A binder for a helical surface that mixes leucines, valines and alanines with glutamines and the occasional charge faces a chemical trade-off. It must bury nonpolar area closely, without leaving polar groups cut off from both water and a hydrogen-bonding partner. Here that surface belongs to a mitochondria-eating protein C-terminal domain-containing protein from the scallop Mizuhopecten yessoensis, and the binder is an 86-residue miniprotein. All structures and binding effects described here are inferred by computation, and none has been observed experimentally.

Target sequence: MRKMAKDKLTHKNPVSRDMTDPNQTQKLAAKYGELYENEWIDAMHKLYSEKGEREKIDLLSAILKFCYSECERIADSQLSQLELVCFCLQSSYKQQEKLPEGSEAIKRNLLDAQHGASNFTKMAVVDIAKASLVKEKHLKDKAMQILLFTESCIEICWSMVTRHPRIFLFWPDVSKEKKINFEMFQAYTRSGDTVEYGVWPAMLLYKDGPLLRKGTVQPVAR

Starting binder: GSSDIVESFEESPKDGSSSGSVRIRLKSGDEEVELTLDPGSTNISKEDLEKAKEILVDAIRKTSDPEERKYLLILLLIVVQYLQRS

Predicted structure:
């Protein structure tokens, strides 16, 4: 009985996997690809826009960007709260510019635990992020009309930000580079070599890291 | 350390949903708390979450096993996140 309880403790939840598992990274990249190939397309069909397709593309981009930023906020808040709890437990810790001895090990354990808990915290995070989204007047009504896309964005973004280093979404910045970087982006519906607007961000293993999935841009006509 | 018994189980999804439910059972002396966390769960008692938090914090303080500490931190993270939802 006790041996089995210890085995269950060490073999708990199969979703509590090593952060360096390449199969887990490939599965997340595949889910991100499906988000664009399936949920994004369904959302484009469900949305109505008198101004046309560009307005829908910009809205879906804004929703994904909000979900990523909100998941970052929630993850940062979670770490900050638990750092305080852990430091208060380890004696009369006082606020200092420099972390006390042993605090780097605690921080590393918290990062590992955040990743390990991510599938269990996911549904709470979806609820929190949806509550935050309804406070965004320009997003709230449309995001609720395309709930599958919105919730899928939150779930995938939560998986991205709970990895350390975090998976990074790289948005095209047309103000800085107008030439299409075909190593990072594919063309949407037109041919061309100059970016008119971004459609979908590229997925990187970490900031400035290797590409996991290409983004999409709309070239200038001609 | 504190004679706490910590159990967690993930039940498989039955209809292809993204995840099944998780049951967390904590015991400290005569106190026992059981939490069931599933998609759309709305019946999680705040009082039970607070009790679970106290038990987990105490267990984390008393353990000297790094792997047990990581597991207890995972459970604590889950409990704290559900408290924030409330």
């Amino acid at each position: 009985m006790r041996k089995m309880a210890k085995d269950k403790l060490t073999h708990k939840n199969p979703v509590s996997r090593d952060m360096t598992d390449p199969n887990q990274t490939q599965k997340l990249a595949a889910k991100y690809g499906e988000l664009y190939e399936n949920e994004w397309i369904d959302a484009m069909h469900k949305l109505y826009s008198e101004k046309g397709e560009r307005e829908k593309i910009d809205l879906l981009s804004a929703i994904l960007k909000f979900c990523y930023s909100e998941c970052e906020r929630i993850a940062d808040s979670q770490l900050s709260q638990l750092e305080l709890v852990c430091f208060c437990l380890q004696s009369s810790y006082k606020q200092q510019e420099k972390l006390p001895e042993g605090s780097e090990a605690i921080k590393r354990n918290l990062l590992d635990a955040q990743h390990g808990a991510s599938n269990f915290t996911k549904m709470a995070v979806v609820d929190i992020a949806k509550a935050s989204l309804v406070k965004e007047k320009h997003l709230k009504d449309k995001a609720m009309q395309i709930l599958l896309f919105t919730e899928s964005c939150i779930e995938i973004c939560w998986s991205m930000v709970t990895r350390h280093p975090r998976i990074f979404l790289f948005w095209p910045d047309v103000s800085k580079e107008k030439k299409i970087n075909f190593e990072m982006f594919q063309a949407y519906t037109r041919s061309g070599d100059t970016v008119e607007y971004g459609v979908w961000p590229a997925m990187l293993l970490y900031k400035d890291g290797p590409l996991l999935r290409k983004g999409t841009v709309q070239p200038v006509a001609r | 350390g504190s004679s706490d018994i910590v159990e967690s189980f993930e039940e498989s999804p039955k209809d292809g949903s993204s995840s099944g439910s998780v049951r967390i059972r904590l015991k400290s002396g005569d106190e026992e708390v059981e939490l069931t966390l599933d998609p759309g769960s709305t019946n999680i008692s705040k009082e039970d979450l607070e009790k679970a938090k106290e038990i987990l914090v105490d267990a984390i303080r008393k353990t000297s096993d790094p792997e047990e500490r990581k597991y207890l931190l995972i459970l604590l993270l889950i409990v704290v996140q559900y408290l924030q939802r409330s």

The binder makes most of its contacts through its second helix. Leu73, Ile74, Leu76, Leu77 and Val80 cover a patch that includes target Leu82, Leu110, Ala113 and Ala117. Farther along the helix, Gln81 hydrogen-bonds to target Gln78, and Arg85 forms a salt bridge with target Asp127. Val57, in the binder's first helix, meets target Val85, while Val22, in the second strand, meets target Phe120. Each design is built from and compared with the best one so far, called the parent.

The first design combines L77Q and Q81N and is predicted to bind more weakly. In the parent, Leu77 lies against target Leu82, Ala113 and Ala117, and Gln81 reaches target Gln78, Thr121 and Val125. The variant cannot be placed reliably on the target. An amide in largely nonpolar surroundings and a shorter reach at position 81 are both plausible liabilities.

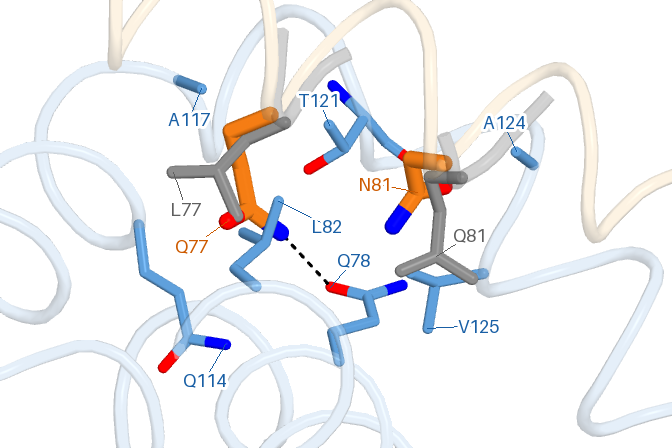
L77Q and Q81N near target Gln78, Leu82 and Thr121, with old side chains in gray, new ones in orange and target residues in blue. Dashes in these pictures mark polar contacts in a single prediction; the discussion ignores those that don't recur across predictions.

With L73K and I74M, predicted binding is reduced. Binder Leu73 normally touches target Asn109 and Leu110, and Ile74 covers target Ala113, Gly116 and Ala117. No dependable binding mode emerges for the variant. Burying a lysine charge may be costly, though the flexible methionine could also contribute.

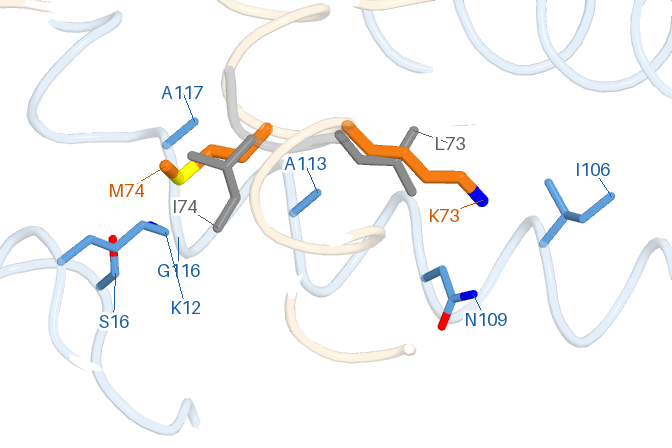
L73K and I74M laid onto the parent's pose, near target Asn109, Ala113 and Gly116.

E10Q, in the binder's first strand, leaves predicted binding essentially unchanged. Glu10 only grazes target Val15 and Phe120, and the neutral glutamine finds no lasting partner. Although the binder moves and its Leu73 loses target Leu110, this peripheral charge appears to matter little.

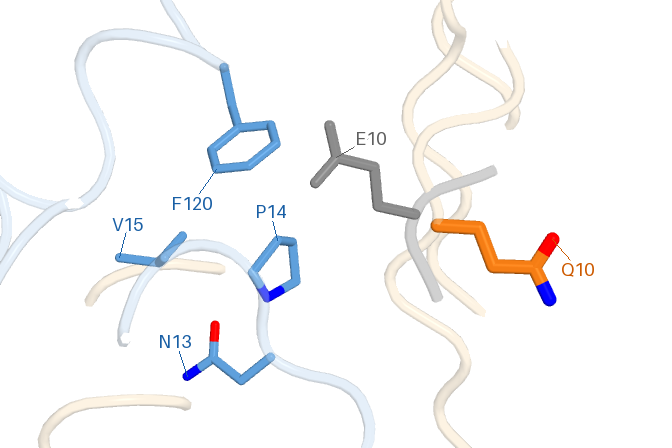
E10Q near target Val15 and Phe120.

The L77M design is predicted to bind much more tightly. Like leucine, Met77 contacts target Gln78, Leu82, Ala113 and Gln114, but it exchanges Ala117 for Leu110 and adds a hydrogen bond to Gln78 that involves the backbone. The binder resettles, bringing its Gln84 against target Ile128 and away from target Gln81. Methionine is long and unbranched, so it probably follows this recess better while remaining nonpolar. This design becomes the parent.

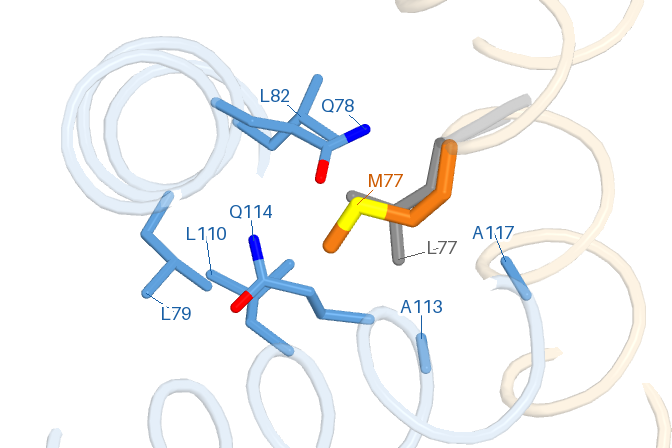
L77M among target Gln78, Leu82, Leu110 and Ala113.

Together, S3E, E7D, S21Y and Q81Y rank far worse. In the parent, loop residue Ser3 has no stable partner, while in the strands Glu7 touches target Lys8 and Ser21 brushes target Phe120. Gln81 sits against target Thr121 and Val125, where a rigid tyrosine ring may be too bulky. The variant's placement is uncertain, however, and no single substitution can be blamed.

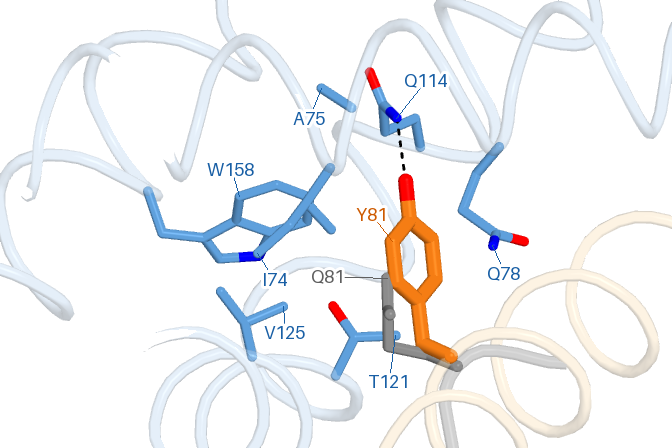
Q81Y near target Gln78, Thr121 and Val125.

The pairing of L72M with L73K is predicted to be severely damaging, and again the model finds no reliable complex. Binder Leu72 has no steady role at the interface, whereas Leu73 lightly touches target Cys86, Asn109, Leu110 and Ala113. Both designs containing Lys73 fare poorly, which suggests that this spot resists a charge, although neither tests lysine alone.

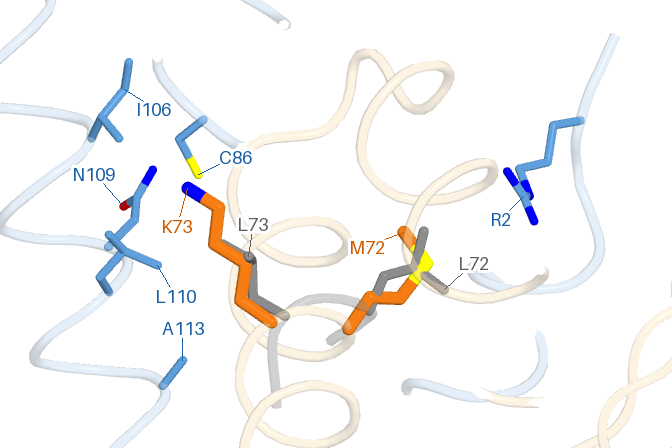
L72M and L73K laid onto the parent's pose, near target Cys86, Leu110 and Ala113.

R69F and V80Q, both in the second helix, improve predicted binding. Arg69 has no consistent target contact, but the phenylalanine reaches the edge of target Cys86 and Asn109. Val80 merely skims target Gln81 and Leu82, whereas the new glutamine hydrogen-bonds to that Gln81. Binder Leu73 also regains target Leu110, while Ile74 loses target Gly116. Either the added nonpolar cover or the paired amides could explain the gain, and both substitutions are carried forward.

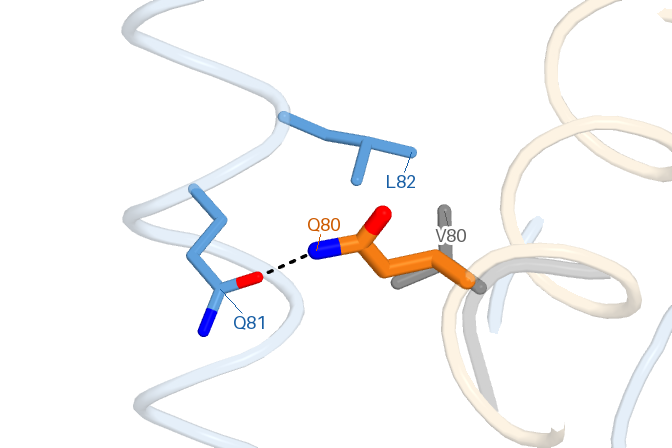
V80Q beside target Gln81 and Leu82.

A design with M77L and Q81I ranks about level with the parent. Returning to leucine trades target Leu110 for Ala117 and gives up the hydrogen bond to target Gln78. Ile81 also forfeits a hydrogen bond to Gln78, but keeps target Thr121, Ala124 and Val125 and adds Ile128. Binder Ser18 and Ser19 gain hydrogen bonds to target Glu155 and the Asn119 backbone, respectively. These gains may offset the loss of methionine. The parent is retained.

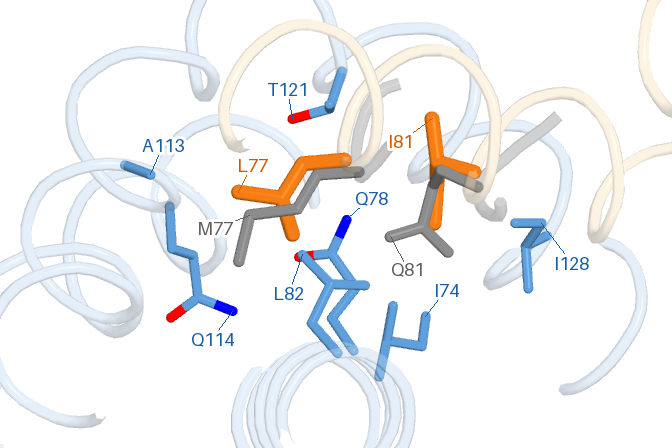
M77L and Q81I near target Gln78, Leu82, Thr121 and Ile128.

Introducing E67L, Y71L, L73W and Q84L greatly reduces predicted binding. Along the second helix, Leu67 now grazes target Thr10, Leu71 meets target Leu9, and Trp73 contacts target Cys86 and Leu110 but not Asn109. Leu84 lies against target Gln78 and Gln81, replacing a hydrogen bond to the latter. The binder is displaced, perhaps by the large indole or the lost polar pairing. Adding hydrophobic residues is evidently not sufficient.

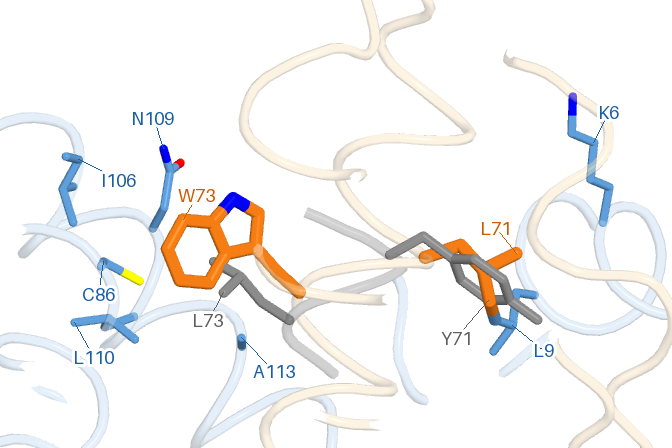
Y71L and L73W near target Leu9, Cys86 and Leu110.

On its own, Y71F is predicted to be tolerated, with no clear benefit. Removing the hydroxyl exchanges a glancing contact with target Thr10 for packing against target Leu9. As the binder adjusts, its Ile74 gains target Gly116 and its Ile78 loses target Ala117. The hydroxyl seems dispensable, but the substitution is not kept.

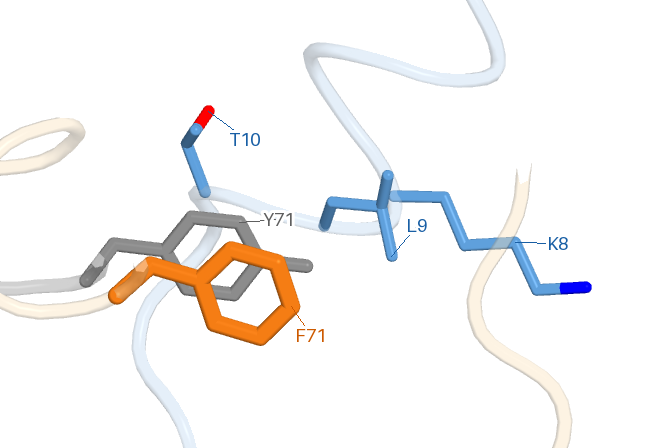
Y71F beside target Leu9 and Thr10.

The combination of S21I and V57T is predicted to be advantageous. Ile21 gives up the serine's faint contact with target Phe120, while Thr57, nearly the same shape as valine, stays against target Val85. The new contacts arise elsewhere as the binder repositions: its Arg61 hydrogen-bonds to the backbone of target Val85, and its Phe9 meets target Leu9. The effect may be indirect, since isoleucine generally suits a strand, but the contacts do not settle the cause. Both substitutions enter the parent.

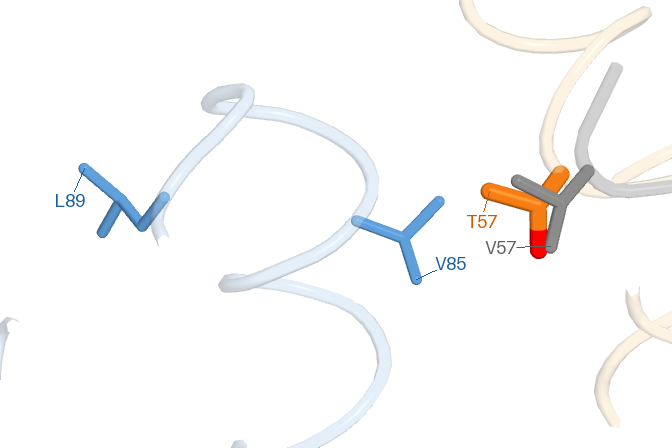
V57T near target Val85 and Leu89.

I5V and S19G, both in binder loops, make no appreciable difference to predicted binding. Neither residue at position 5 engages the target. Gly19 loses the serine's hydrogen bond to the backbone of target Asn119, while binder Gln84 gains target Ile128. A hydrogen bond from a flexible loop may be worth little.

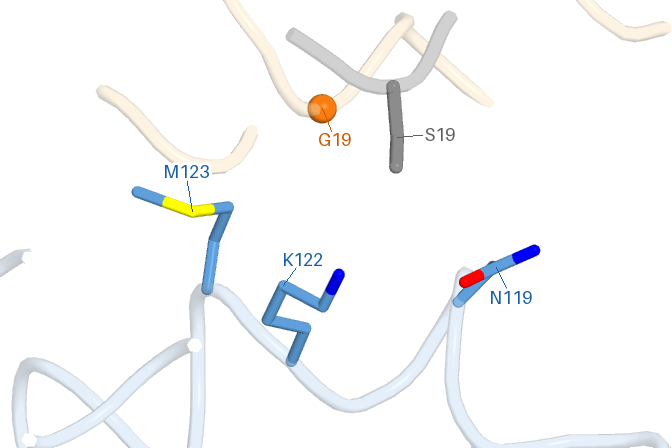
S19G near target Asn119 and Met123.

For T42K, predicted binding is also about the same. The loop threonine has no regular partner, and the lysine forms a salt bridge with target Asp127. An exposed ion pair competes with water and restrains a mobile side chain, which may cancel its benefit. The parent stays as it is.

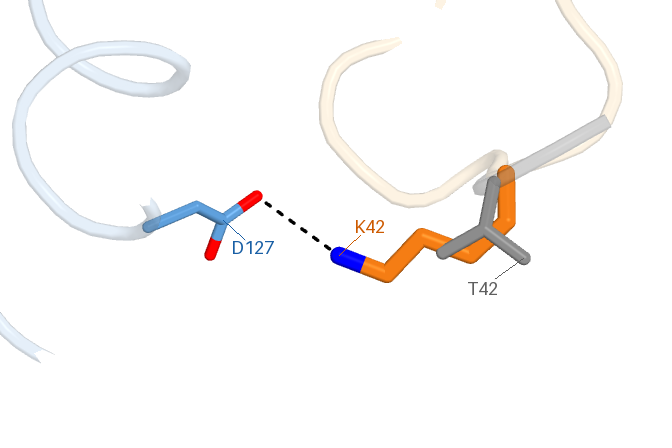
T42K beside target Asp127.

The design carrying T57I and M77L is predicted to bind far more weakly. Ile57 still touches target Val85, but the binder shifts and its Arg61 loses the hydrogen bond to that residue's backbone. Leu77 lacks methionine's contact with target Leu110 and its hydrogen bond to target Gln78. This agrees with the earlier preference for methionine, here without Ile81 as possible compensation, although the extra bulk at position 57 may share responsibility.

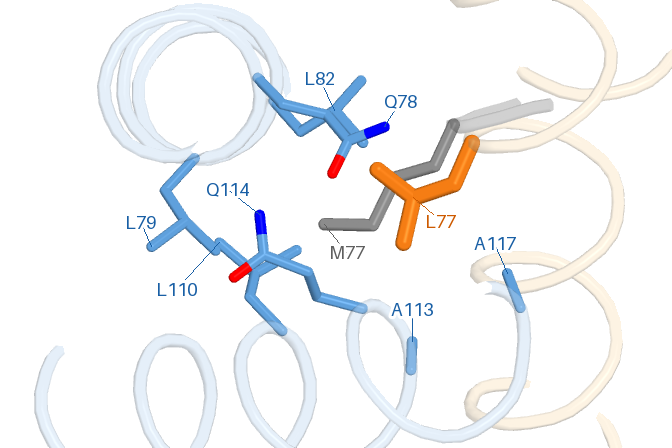
M77L among target Gln78, Leu82, Leu110 and Ala113.

E11Q, F69V, Q81N and R85Q together rank much worse. Gln11 preserves the first strand's contact with target Phe120, but Val69 no longer reaches target Cys86 or Asn109. Asn81 hydrogen-bonds to target Gln78 and the Thr121 backbone, yet loses Val125 and Ile128. Gln85 replaces the salt bridge to target Asp127 with a hydrogen bond and also loses Ile128. The binder moves as well. Shortening these helix side chains probably surrenders more packing than the hydrogen bonds repay.

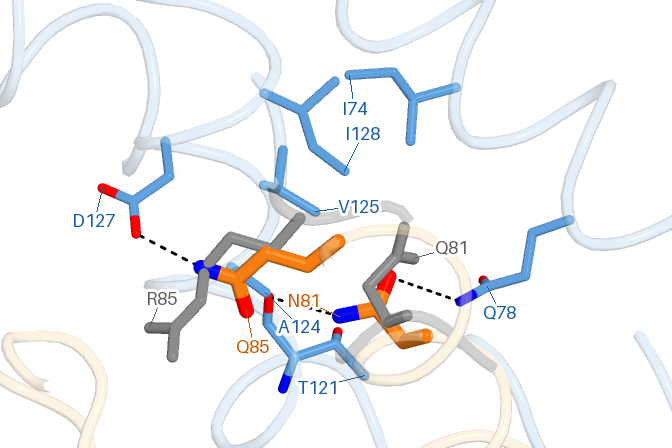
Q81N and R85Q near target Gln78, Thr121, Asp127 and Ile128.

With E11H, S18N, Y71F and Q81I, the binder is predicted to bind more tightly. His11 and Phe71 maintain contacts with target Phe120 and Leu9, respectively, and the loop's Asn18 brushes target Asn119. Ile81 fits against target Gln78, Thr121, Ala124 and Val125. It cannot hydrogen-bond to Gln78, but binder Gln80 takes over that role, and binder Ile78 gains target Thr121. This division of polar and nonpolar work may explain the improvement, though no substitution is isolated. All four are kept.

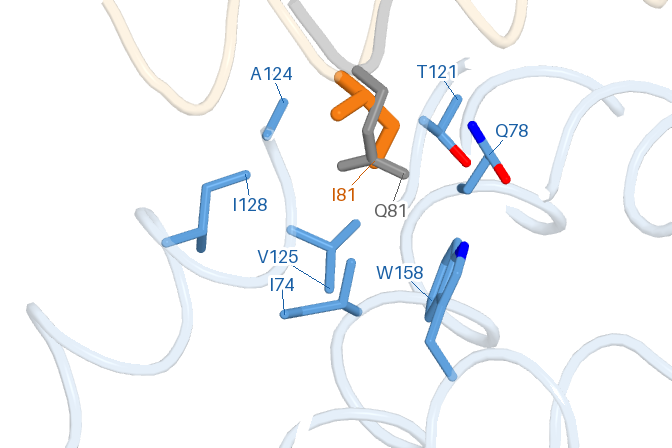
Q81I among target Gln78, Thr121, Ala124 and Val125.

This design is the best overall. It ranks far better than the starting binder, and its interface is predicted with confidence.

Final binder: GSSDIVESFEHSPKDGSNSGIVRIRLKSGDEEVELTLDPGSTNISKEDLEKAKEILTDAIRKTSDPEEFKFLLILLMIVQIYLQRS

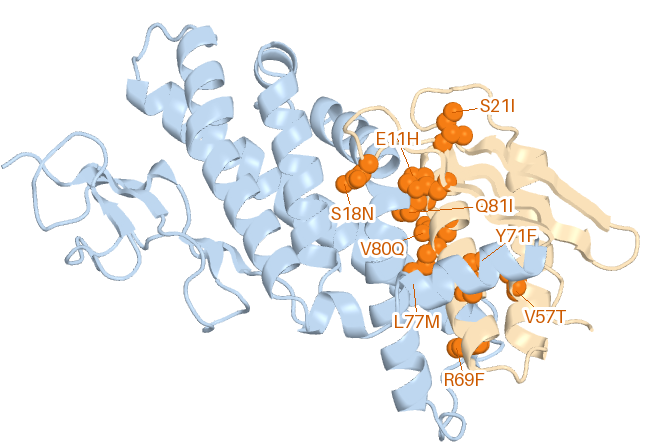
The final complex, with the target in pale blue, the binder in pale orange and side chains that differ from the start as orange spheres.

The predictions favor a binder helix that presents closely fitting nonpolar side chains to target Leu82, Leu110, Ala113 and their neighbors. Methionine at binder position 77 has the clearest support, with Leu73, Ile74 and Leu76 around it. Phe69, Gln80 and Ile81 are favored only as parts of combinations: a ring over target Cys86, an amide beside target Gln78 and Gln81, and a branched hydrocarbon against target Thr121 and Val125. At the margins, the best design keeps Arg85 paired with target Asp127, the small Thr57 and hydrogen-bonding Arg61 at target Val85, and strand residues over target Phe120.

The predictions disfavor designs with lysine or tryptophan at binder position 73, glutamine at 77, or asparagine or tyrosine at 81, although each was tested alongside other substitutions. Changing peripheral charges or adding an exposed salt bridge is expected to achieve little.